The target is the toxin CcdB from Acetobacteraceae.

Target sequence: MARLDVYPMPGKRRAGYVVDVQAELLSKLATRMVVPLIPASDAPPPISELNPIIEIQDVPHVFLTQALASIPVSELRKPICSIDTHHDSITRALDVLFVGF

Starting minibinder sequence: SSPFEDAALEVIRKVMPNEKNPERIARRFARLYERVKKESLFENYDPAEMMGKMLALMLERMTGKPPPAELIEAFIKRLREIEAS

The two are predicted to dock like this:
């Protein structure tokens, strides 16, 4: 379980994924901090740099930063991929949310 | 200020000892948590761990490095005690 790993959406919601955005230092807690990846066709309009578009298996998804949550580790199954290649845009989105610039 | 905001302020002061206005950062954190909580798509989350991890991530983004885990763990414990009282 590593930062920027992508998991299937937990629960009964089937469209989309979640991205692990938690710092490694806190990896032993019972929950992980995640951000939803919602298919662009199902997502609200993206907000500039807050909501970068990320392709998962050639399908565009909205990184919905404002909807981050800390969910139980037991709901995160096997990761399907990593989006470490999107590190800069994800970092920018987190900066917009937490720092405001 | 709320007990949650006061608890966050204590951590911010330790992580950012040279910060001139740590109270403003604590207030911003508290308001951000309320906004994020309203946007949540999930039912099964732990509020204390969520606040602790949000504070850790905010401090990492502001300082360039993750805060000490023990400070965040103590923050989470304090939040659980506040909720239990």
């Amino acid at each position: 379980m590593a930062r920027l790993d992508v998991y299937p959406m937990p629960g009964k919601r089937r469209a989309g994924y979640v991205v692990d955005v938690q710092a490694e230092l806190l990896s032993k807690l019972a929950t992980r901090m995640v951000v939803p990846l919602i298919p662009a066709s199902d997502a609200p309009p993206p907000i500039s740099e807050l909501n970068p578009i990320i392709e998962i298996q050639d399908v565009p998804h909205v990184f919905l930063t404002q909807a981050l949550a800390s969910i139980p580790v037991s709901e995160l199954r096997k990761p399907i991929c990593s989006i470490d290649t999107h590190h800069d845009s994800i970092t920018r989105a987190l900066d917009v949310l937490f720092v405001g610039f | 200020s709320s007990p949650f905001e006061d608890a966050a302020l204590e951590v911010i002061r330790k992580v950012m000892p040279n910060e001139k206005n740590p109270e403003r950062i604590a207030r911003r954190f508290a308001r951000l948590y309320e906004r994020v909580k309203k946007e949540s798509l999930f039912e099964n989350y732990d509020p204390a761990e969520m606040m602790g991890k949000m504070l850790a991530l905010m401090l990492e983004r502001m300082t360039g490095k993750p805060p000490p885990a023990e400070l965040i763990e103590a923050f989470i414990k304090r939040l659980r005690e506040i909720e239990a009282s």

All structures and binding effects here are model predictions, so experiments might show something different.

## Variant 1

Q: The binder takes four replacements: tyrosine 45 to histidine, methionine 54 to tryptophan, proline 68 to isoleucine and alanine 69 to valine. Met54 rests against the target's Met33 and Phe98, and Ala69 against its Leu25, while Tyr45 and Pro68 graze its Ser70 and Leu25, respectively. How does this compare with the parent, here the starting design?

A: It comes out far behind in the prediction, with no reliable bound structure. Tryptophan may crowd the hydrophobic patch, but no single replacement can be blamed.

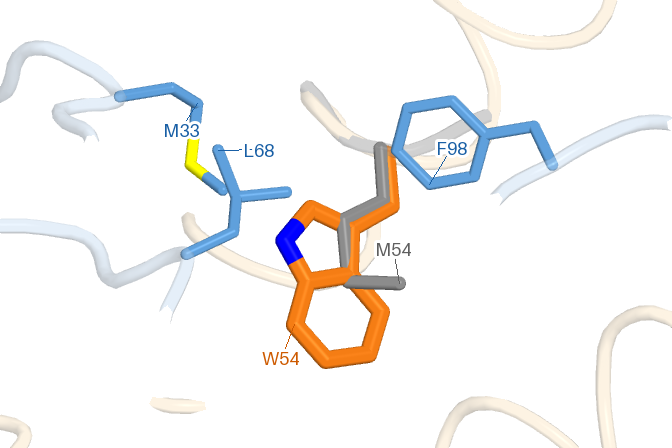
Methionine 54 to tryptophan, with the old side chain gray, the new one orange, and target Met33, Leu68 and Phe98 blue. Dashes in these pictures mark polar contacts in a single prediction; the text follows the consensus of the predictions, so the two can differ.

## Variant 2

Q: The binder's Met62, on helix 3, just brushes target Val99. What does changing methionine 62 to alanine do?

A: It is predicted to weaken binding. Alanine still brushes Val99, so the contacts do not explain the loss.

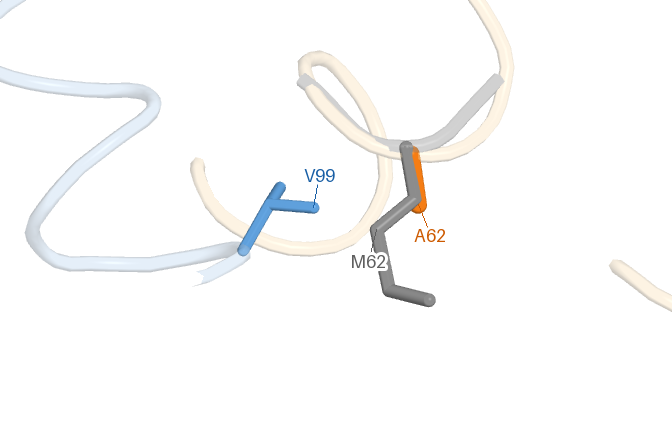
Methionine 62 to alanine, beside target Val99.

## Variant 3

Q: On binder helix 2, Glu39 lies against target Gln66. What follows from glutamate 39 to arginine?

A: Predicted binding weakens greatly, and the binder cannot be placed with confidence. The reversed charge or the longer side chain may suit this spot poorly.

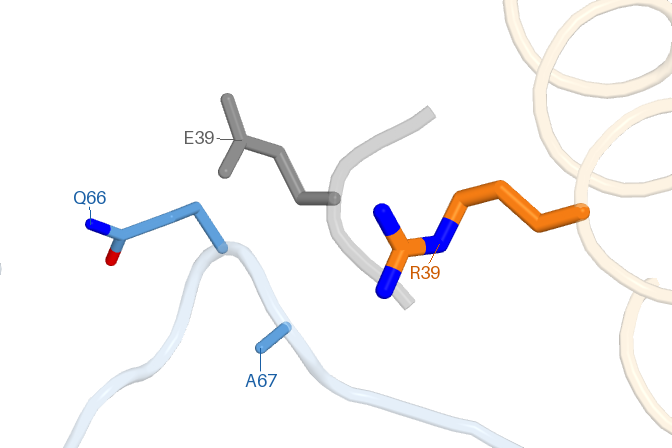
Glutamate 39 to arginine, laid onto the parent's pose near target Gln66 and Ala67.

## Variant 4

Q: How does glutamate 39 to histidine fare at the same contact with target Gln66?

A: The variant falls far behind in the prediction, and its binding geometry is uncertain. Histidine is mostly neutral, which suggests that ring shape or the loss of glutamate's polar end matters even without a reversed charge.

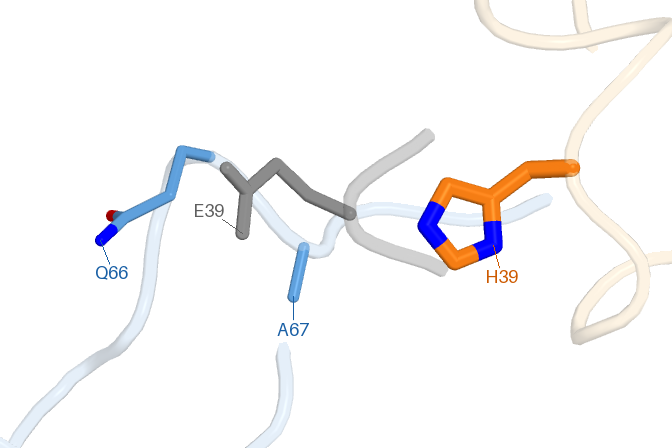
Glutamate 39 to histidine, overlaid on the parent's pose with target Gln66 and Ala67.

## Variant 5

Q: Met50, on binder helix 3, sits against target Ala69 and Ser70. What is the effect of methionine 50 to leucine?

A: Binding is predicted to weaken sharply, and no dependable complex emerges. Both residues are hydrophobic, so the fit probably depends on side-chain shape or reach.

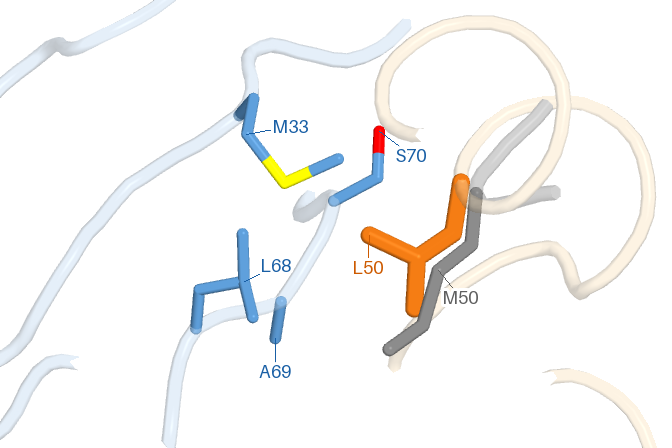
Methionine 50 to leucine, laid onto the parent's pose among target Met33, Leu68, Ala69 and Ser70.

## Variant 6

Q: Ala56, on binder helix 3, only skims target Leu26. What happens with alanine 56 to glutamate?

A: It comes out about level in the prediction, and the parent stays. Glu56 meets Leu26 more fully, but binder Met50 loses target Ala69 and binder Ala69 loses target Leu25. These shifts may cancel.

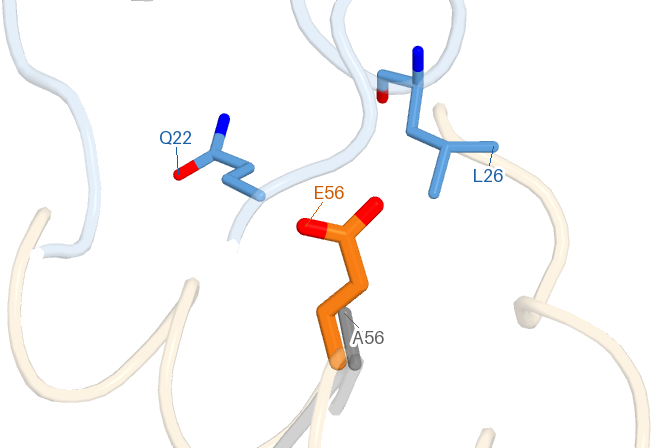
Alanine 56 to glutamate, near target Gln22 and Leu26.

## Variant 7

Q: This variant combines glutamate 39 to leucine, leucine 41 to valine, asparagine 44 to histidine and arginine 61 to lysine. In the parent, Glu39 touches target Gln66, Leu41 touches target Pro36, and Arg61 forms a salt bridge with target Asp95. Asn44 grazes target Ser70, Ile71, Pro72 and Glu75. What results?

A: The combination lands far behind in the prediction. With no trustworthy bound structure and four simultaneous replacements, the cause remains open.

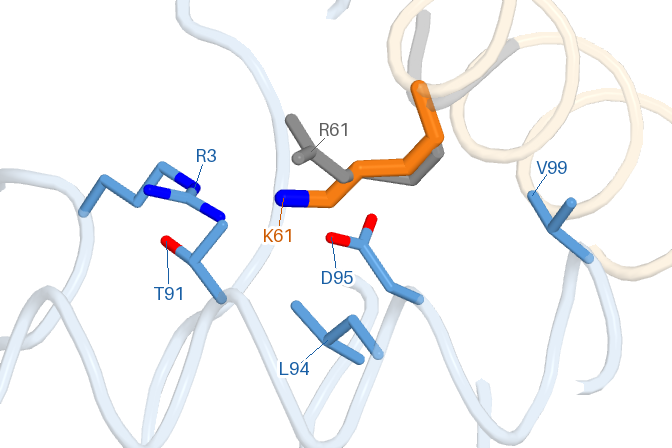
Arginine 61 to lysine, with target residues including Arg3, Leu94 and Asp95.

## Variant 8

Q: Leu57, on binder helix 3, presses against target Phe98. How does leucine 57 to lysine compare?

A: It is predicted to weaken binding greatly. Lys57 reaches target Met33 and Phe98 but lies close to the like-charged target Arg3. Repulsion and the cost of putting a charge among hydrophobic residues are the likely reasons.

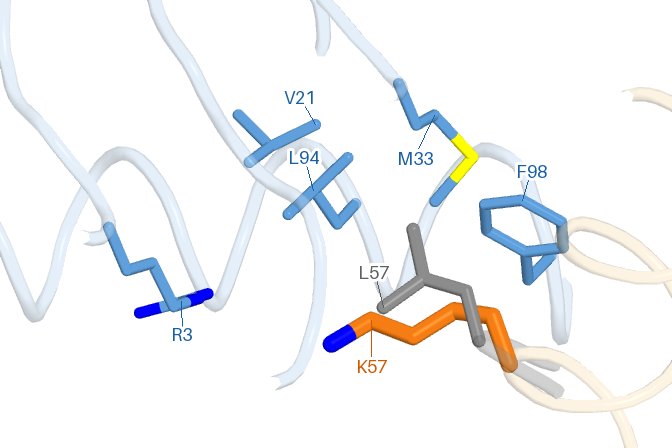
Leucine 57 to lysine, with target residues including Arg3, Met33 and Phe98.

## Variant 9

Q: Where the binder's Glu39 meets target Gln66, what does glutamate 39 to tryptophan do?

A: The prediction puts it far behind the parent, without a settled binding position. Together with arginine and histidine, this suggests that long or ring-bearing side chains fit poorly here.

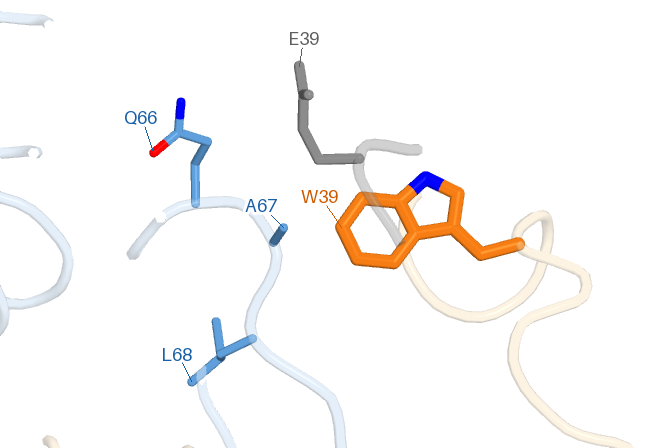
Glutamate 39 to tryptophan, overlaid on the parent's pose beside target Gln66, Ala67 and Leu68.

## Variant 10

Q: The binder's Arg61 makes a salt bridge with target Asp95. What comes of arginine 61 to asparagine?

A: Predicted binding is much weaker. Asn61 still hydrogen-bonds to Asp95, but a short, neutral amide probably cannot match arginine's combination of reach and charge.

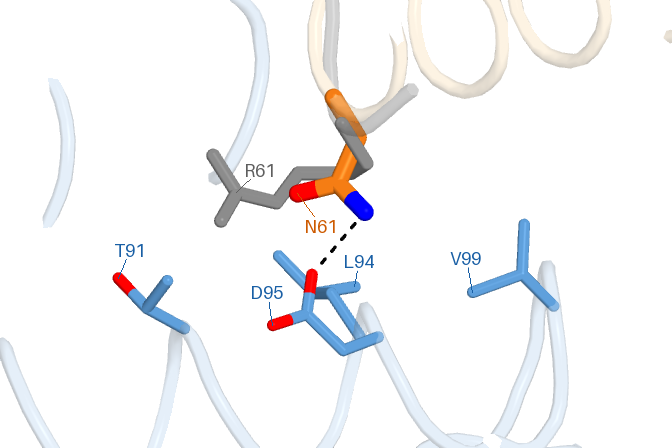
Arginine 61 to asparagine, near target Thr91, Leu94, Asp95 and Val99.

## Variant 11

Q: What if the binder's contact with target Phe98 is altered by changing leucine 57 to proline?

A: The variant comes out far behind in the prediction, and its placement on the target is unclear. Proline lacks the backbone hydrogen that a helix uses for bonding, so it likely distorts helix 3, which carries much of the interface.

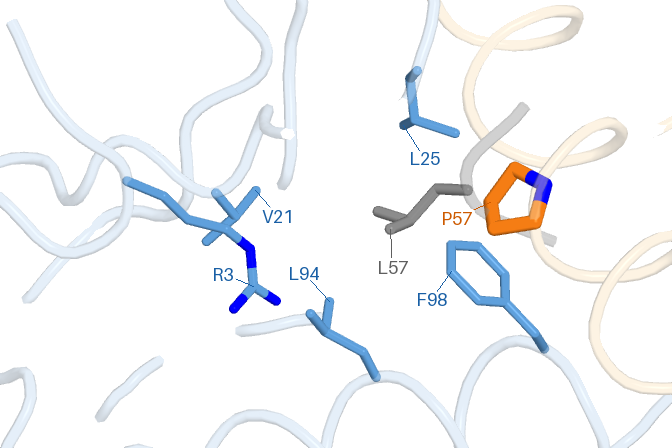
Leucine 57 to proline, with target residues including Val21, Leu94 and Phe98.

## Variant 12

Q: Glu60, on binder helix 3, forms a salt bridge with target Arg3. What is the effect of glutamate 60 to isoleucine?

A: It is predicted to strengthen binding, and this variant becomes the parent. The bridge disappears and Ile60 only grazes target Ala23 and Leu25, so the contacts do not readily explain the gain. That charge pair may contribute little.

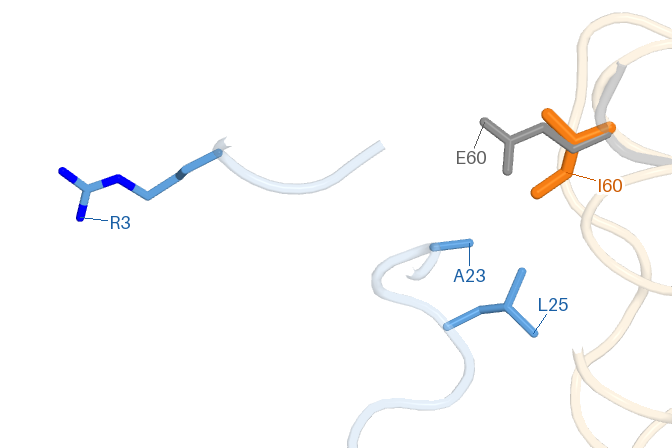
Glutamate 60 to isoleucine, beside target Arg3, Ala23 and Leu25.

## Variant 13

Q: The replacements are arginine 35 to glutamate, lysine 37 to glutamine, isoleucine 60 to glutamate and arginine 61 to glutamine. The binder's Arg35 and Lys37 have no lasting target contact, Ile60 grazes target Ala23 and Leu25, and Arg61 pairs with target Asp95. How does the set fare?

A: It comes out behind in the prediction. Glu60 regains its bridge to target Arg3, while Gln61 touches target Leu94 and hydrogen-bonds to target Asp95 and the Thr91 backbone. Binder Glu39 gains target Ala67, and binder Lys53 loses target Leu26. Giving up Ile60 and Arg61 may both cost something, as the single replacements suggest.

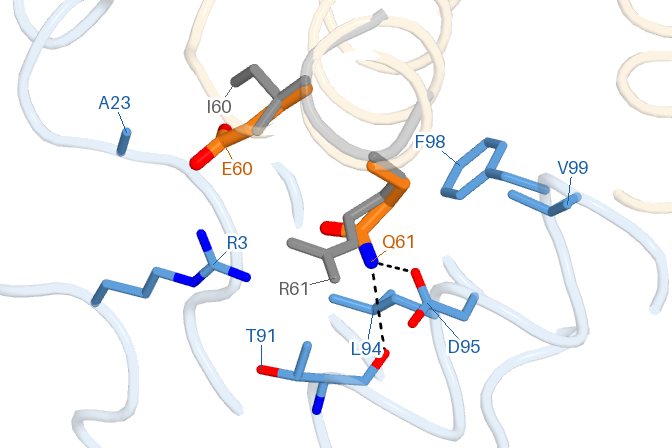
Arginine 61 to glutamine and isoleucine 60 to glutamate, with target residues including Arg3, Thr91, Leu94 and Asp95.

## Variant 14

Q: Lys53, on binder helix 3, hydrogen-bonds to target Gln22, Thr31 and Ser70 and lies against target Gln22, Leu26, Leu29 and Met33. What happens with lysine 53 to histidine?

A: The variant comes out ahead in the prediction and is the new parent, with Ile60 retained. His53 loses the hydrogen bonds to Gln22 and Ser70, keeps the other contacts and adds target Arg32. Binder Glu39, Glu49 and Met54 pick up target Ala67, the Ala30 backbone and Met33, respectively, while binder Pro66 leaves target Leu25. This partly hydrophobic pocket may prefer an uncharged occupant.

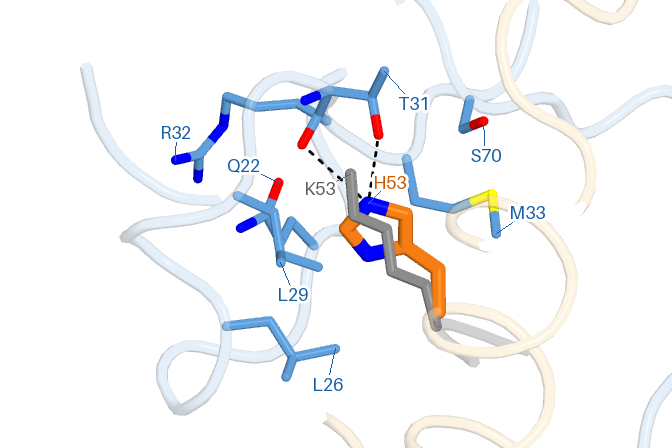
Lysine 53 to histidine, among target residues including Gln22, Leu26, Thr31 and Arg32.

## Variant 15

Q: In the parent, Ile76 on helix 4 leans on target Leu29. What does isoleucine 76 to threonine do?

A: Binding is predicted to weaken. Thr76 makes no persistent target contact, probably because it is smaller and more polar. Binder Leu57 gains target Ala23, but binder Glu49, His53 and Ala69 lose target Ala30, Gln22 and Leu25, respectively.

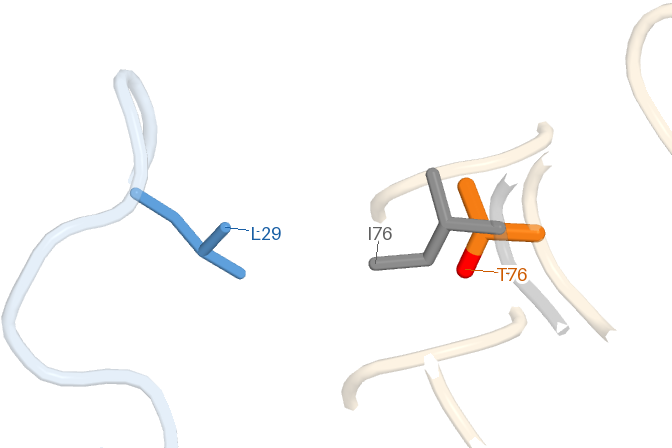
Isoleucine 76 to threonine, beside target Leu29.

## Variant 16

Q: This variant carries asparagine 44 to glutamine, tyrosine 45 to lysine, histidine 53 to leucine and isoleucine 60 to glutamate. In the parent, Asn44 has no steady partner and Tyr45 rests on target Thr31 and Pro72. His53 fills its pocket and hydrogen-bonds to target Thr31, and Ile60 skims target Ala23 and Leu25. What is the outcome?

A: The set is predicted to strengthen binding, and all four replacements pass into the parent. Gln44 hydrogen-bonds to the side chain and backbone of target Ser70, and Lys45 brushes target Pro72 and Glu75. Leu53 keeps the pocket's packing without the Thr31 bonds, and Glu60 again bridges to target Arg3.

Elsewhere, binder Arg28 shifts a hydrogen bond from the backbone of target Val99 to that of Leu97. Binder Met50 gains target Ala69, binder Leu57 trades target Met33 for Leu94, and binder Met54 also loses Met33. The Ser70 bonds and a hydrophobic residue at 53 are plausible contributors, but neither is tested alone.

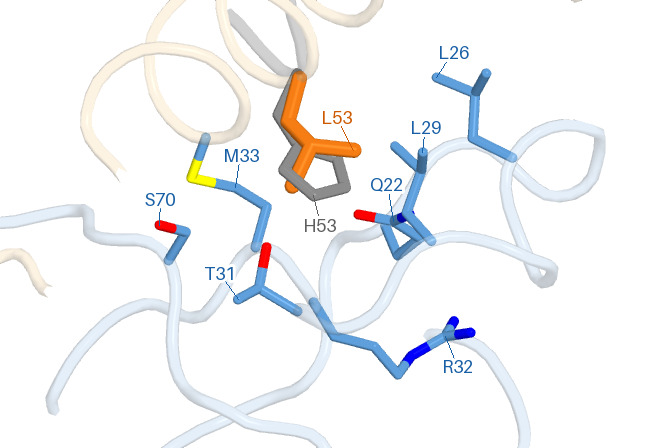
Histidine 53 to leucine, among target residues including Leu26, Leu29, Thr31 and Met33.

## Variant 17

Q: The replacements are arginine 35 to glutamate, glutamate 39 to asparagine, aspartate 46 to asparagine and methionine 50 to phenylalanine. The parent's Arg35 has no stable target contact, Glu39 meets target Gln66 and Ala67, Asp46 grazes target Thr31 and Ser70, and Met50 covers target Met33, Ala69 and Ser70. How does the variant compare?

A: Predicted binding is about unchanged, so the parent stays. Those contacts persist, and Glu35 still has no partner. Asn39 adds a hydrogen bond to the Gln66 backbone, Phe50 reaches target Leu68, and binder Glu49 settles against target Ala30. A small amide at 39 and an aromatic ring at 50 seem tolerable in this combination, though opposing effects could be hidden.

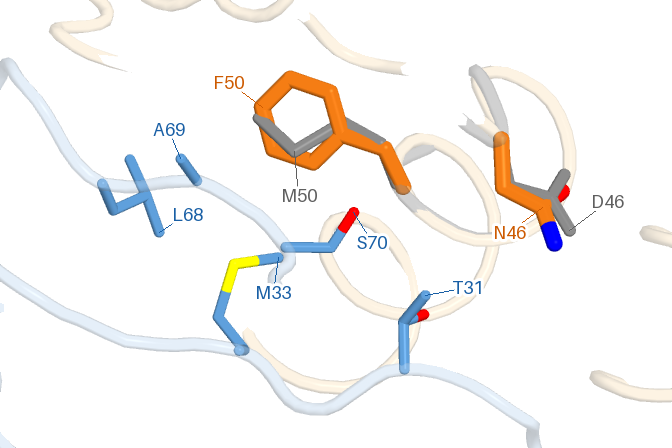
Methionine 50 to phenylalanine and aspartate 46 to asparagine, with target Thr31, Met33, Leu68, Ala69 and Ser70.

## Variant 18

Q: Asp46, in a binder loop, lightly touches target Thr31 and Ser70. What follows from aspartate 46 to histidine?

A: The prediction is roughly a tie, and the replacement is not kept. His46 sits more firmly on Thr31, but that contact apparently adds little.

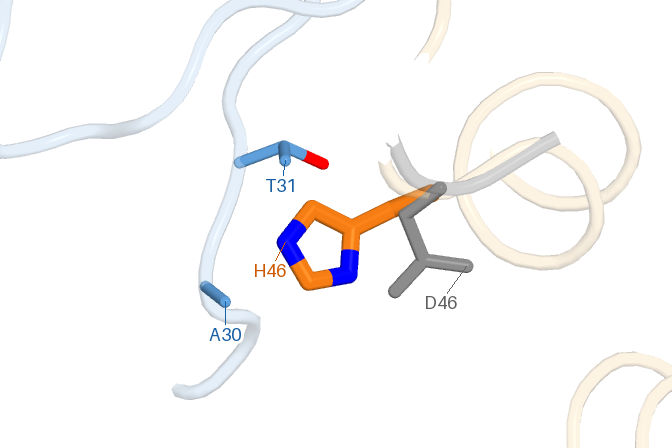
Aspartate 46 to histidine, near target Ala30 and Thr31.

## Variant 19

Q: The parent's Leu57 lies against target Leu94 and Phe98. What does leucine 57 to phenylalanine do?

A: It comes out behind in the prediction. Phe57 keeps Phe98 and exchanges Leu94 for target Val21 and Met33. Binder Arg28 regains the target's Val99 backbone, but binder Leu53, Glu60 and Arg61 lose target Arg32, Arg3 and Leu94, respectively. The larger ring may displace its neighbors along helix 3.

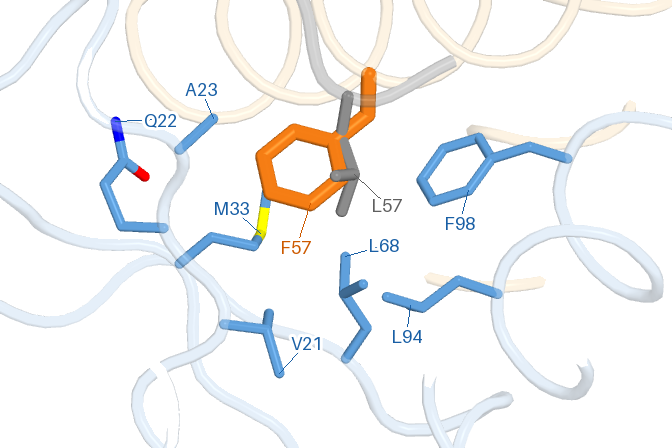
Leucine 57 to phenylalanine, among target residues including Val21, Met33, Leu94 and Phe98.

## The final design

The best design is variant 16, which comes out far ahead of the start in the prediction. Its net replacements are asparagine 44 to glutamine, tyrosine 45 to lysine and lysine 53 to leucine.

Final sequence: SSPFEDAALEVIRKVMPNEKNPERIARRFARLYERVKKESLFEQKDPAEMMGLMLALMLERMTGKPPPAELIEAFIKRLREIEAS

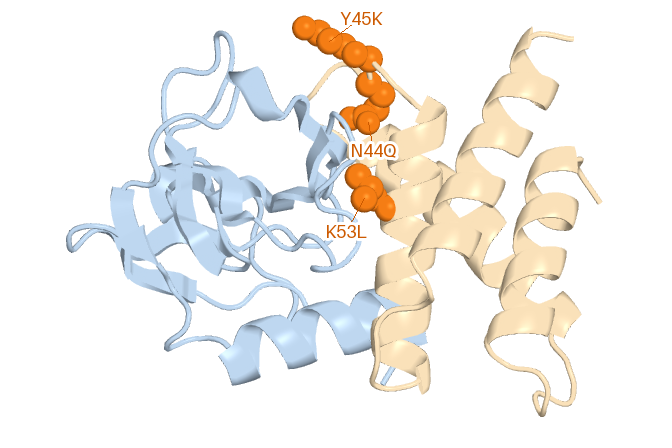
The final complex, with the target pale blue, the binder pale orange and the side chains that differ from the start as orange spheres.

## What CcdB wants from a binder

The predictions favor hydrophobic cover over two target patches. Binder Leu32, Met54, Leu57 and Met58 surround target Phe98, and leucine is the best residue tried at 57. Binder Leu53, Pro66, Ala69, Ile72 and Ile76 cover target Leu25, Leu26 and Leu29, with an uncharged residue apparently preferred at 53. The binder's Leu41, Phe42 and Met50 extend the packing onto the target's strands.

Among polar binder residues, the predictions favor arginine at 61, facing target Asp95, and glutamate or possibly asparagine at 39, beside target Gln66. The best design also has hydrogen bonds from Gln44 to target Ser70, Glu49 to target Thr31, and Arg28 to the target backbone at Leu97 and Phe98, although their separate worth is untested. The salt bridge from binder position 60 appears optional.

On the binder, the predictions argue against lysine, proline or phenylalanine at 57, arginine, histidine or tryptophan at 39, leucine at 50, and the shorter side chains tried at 61, 62 and 76.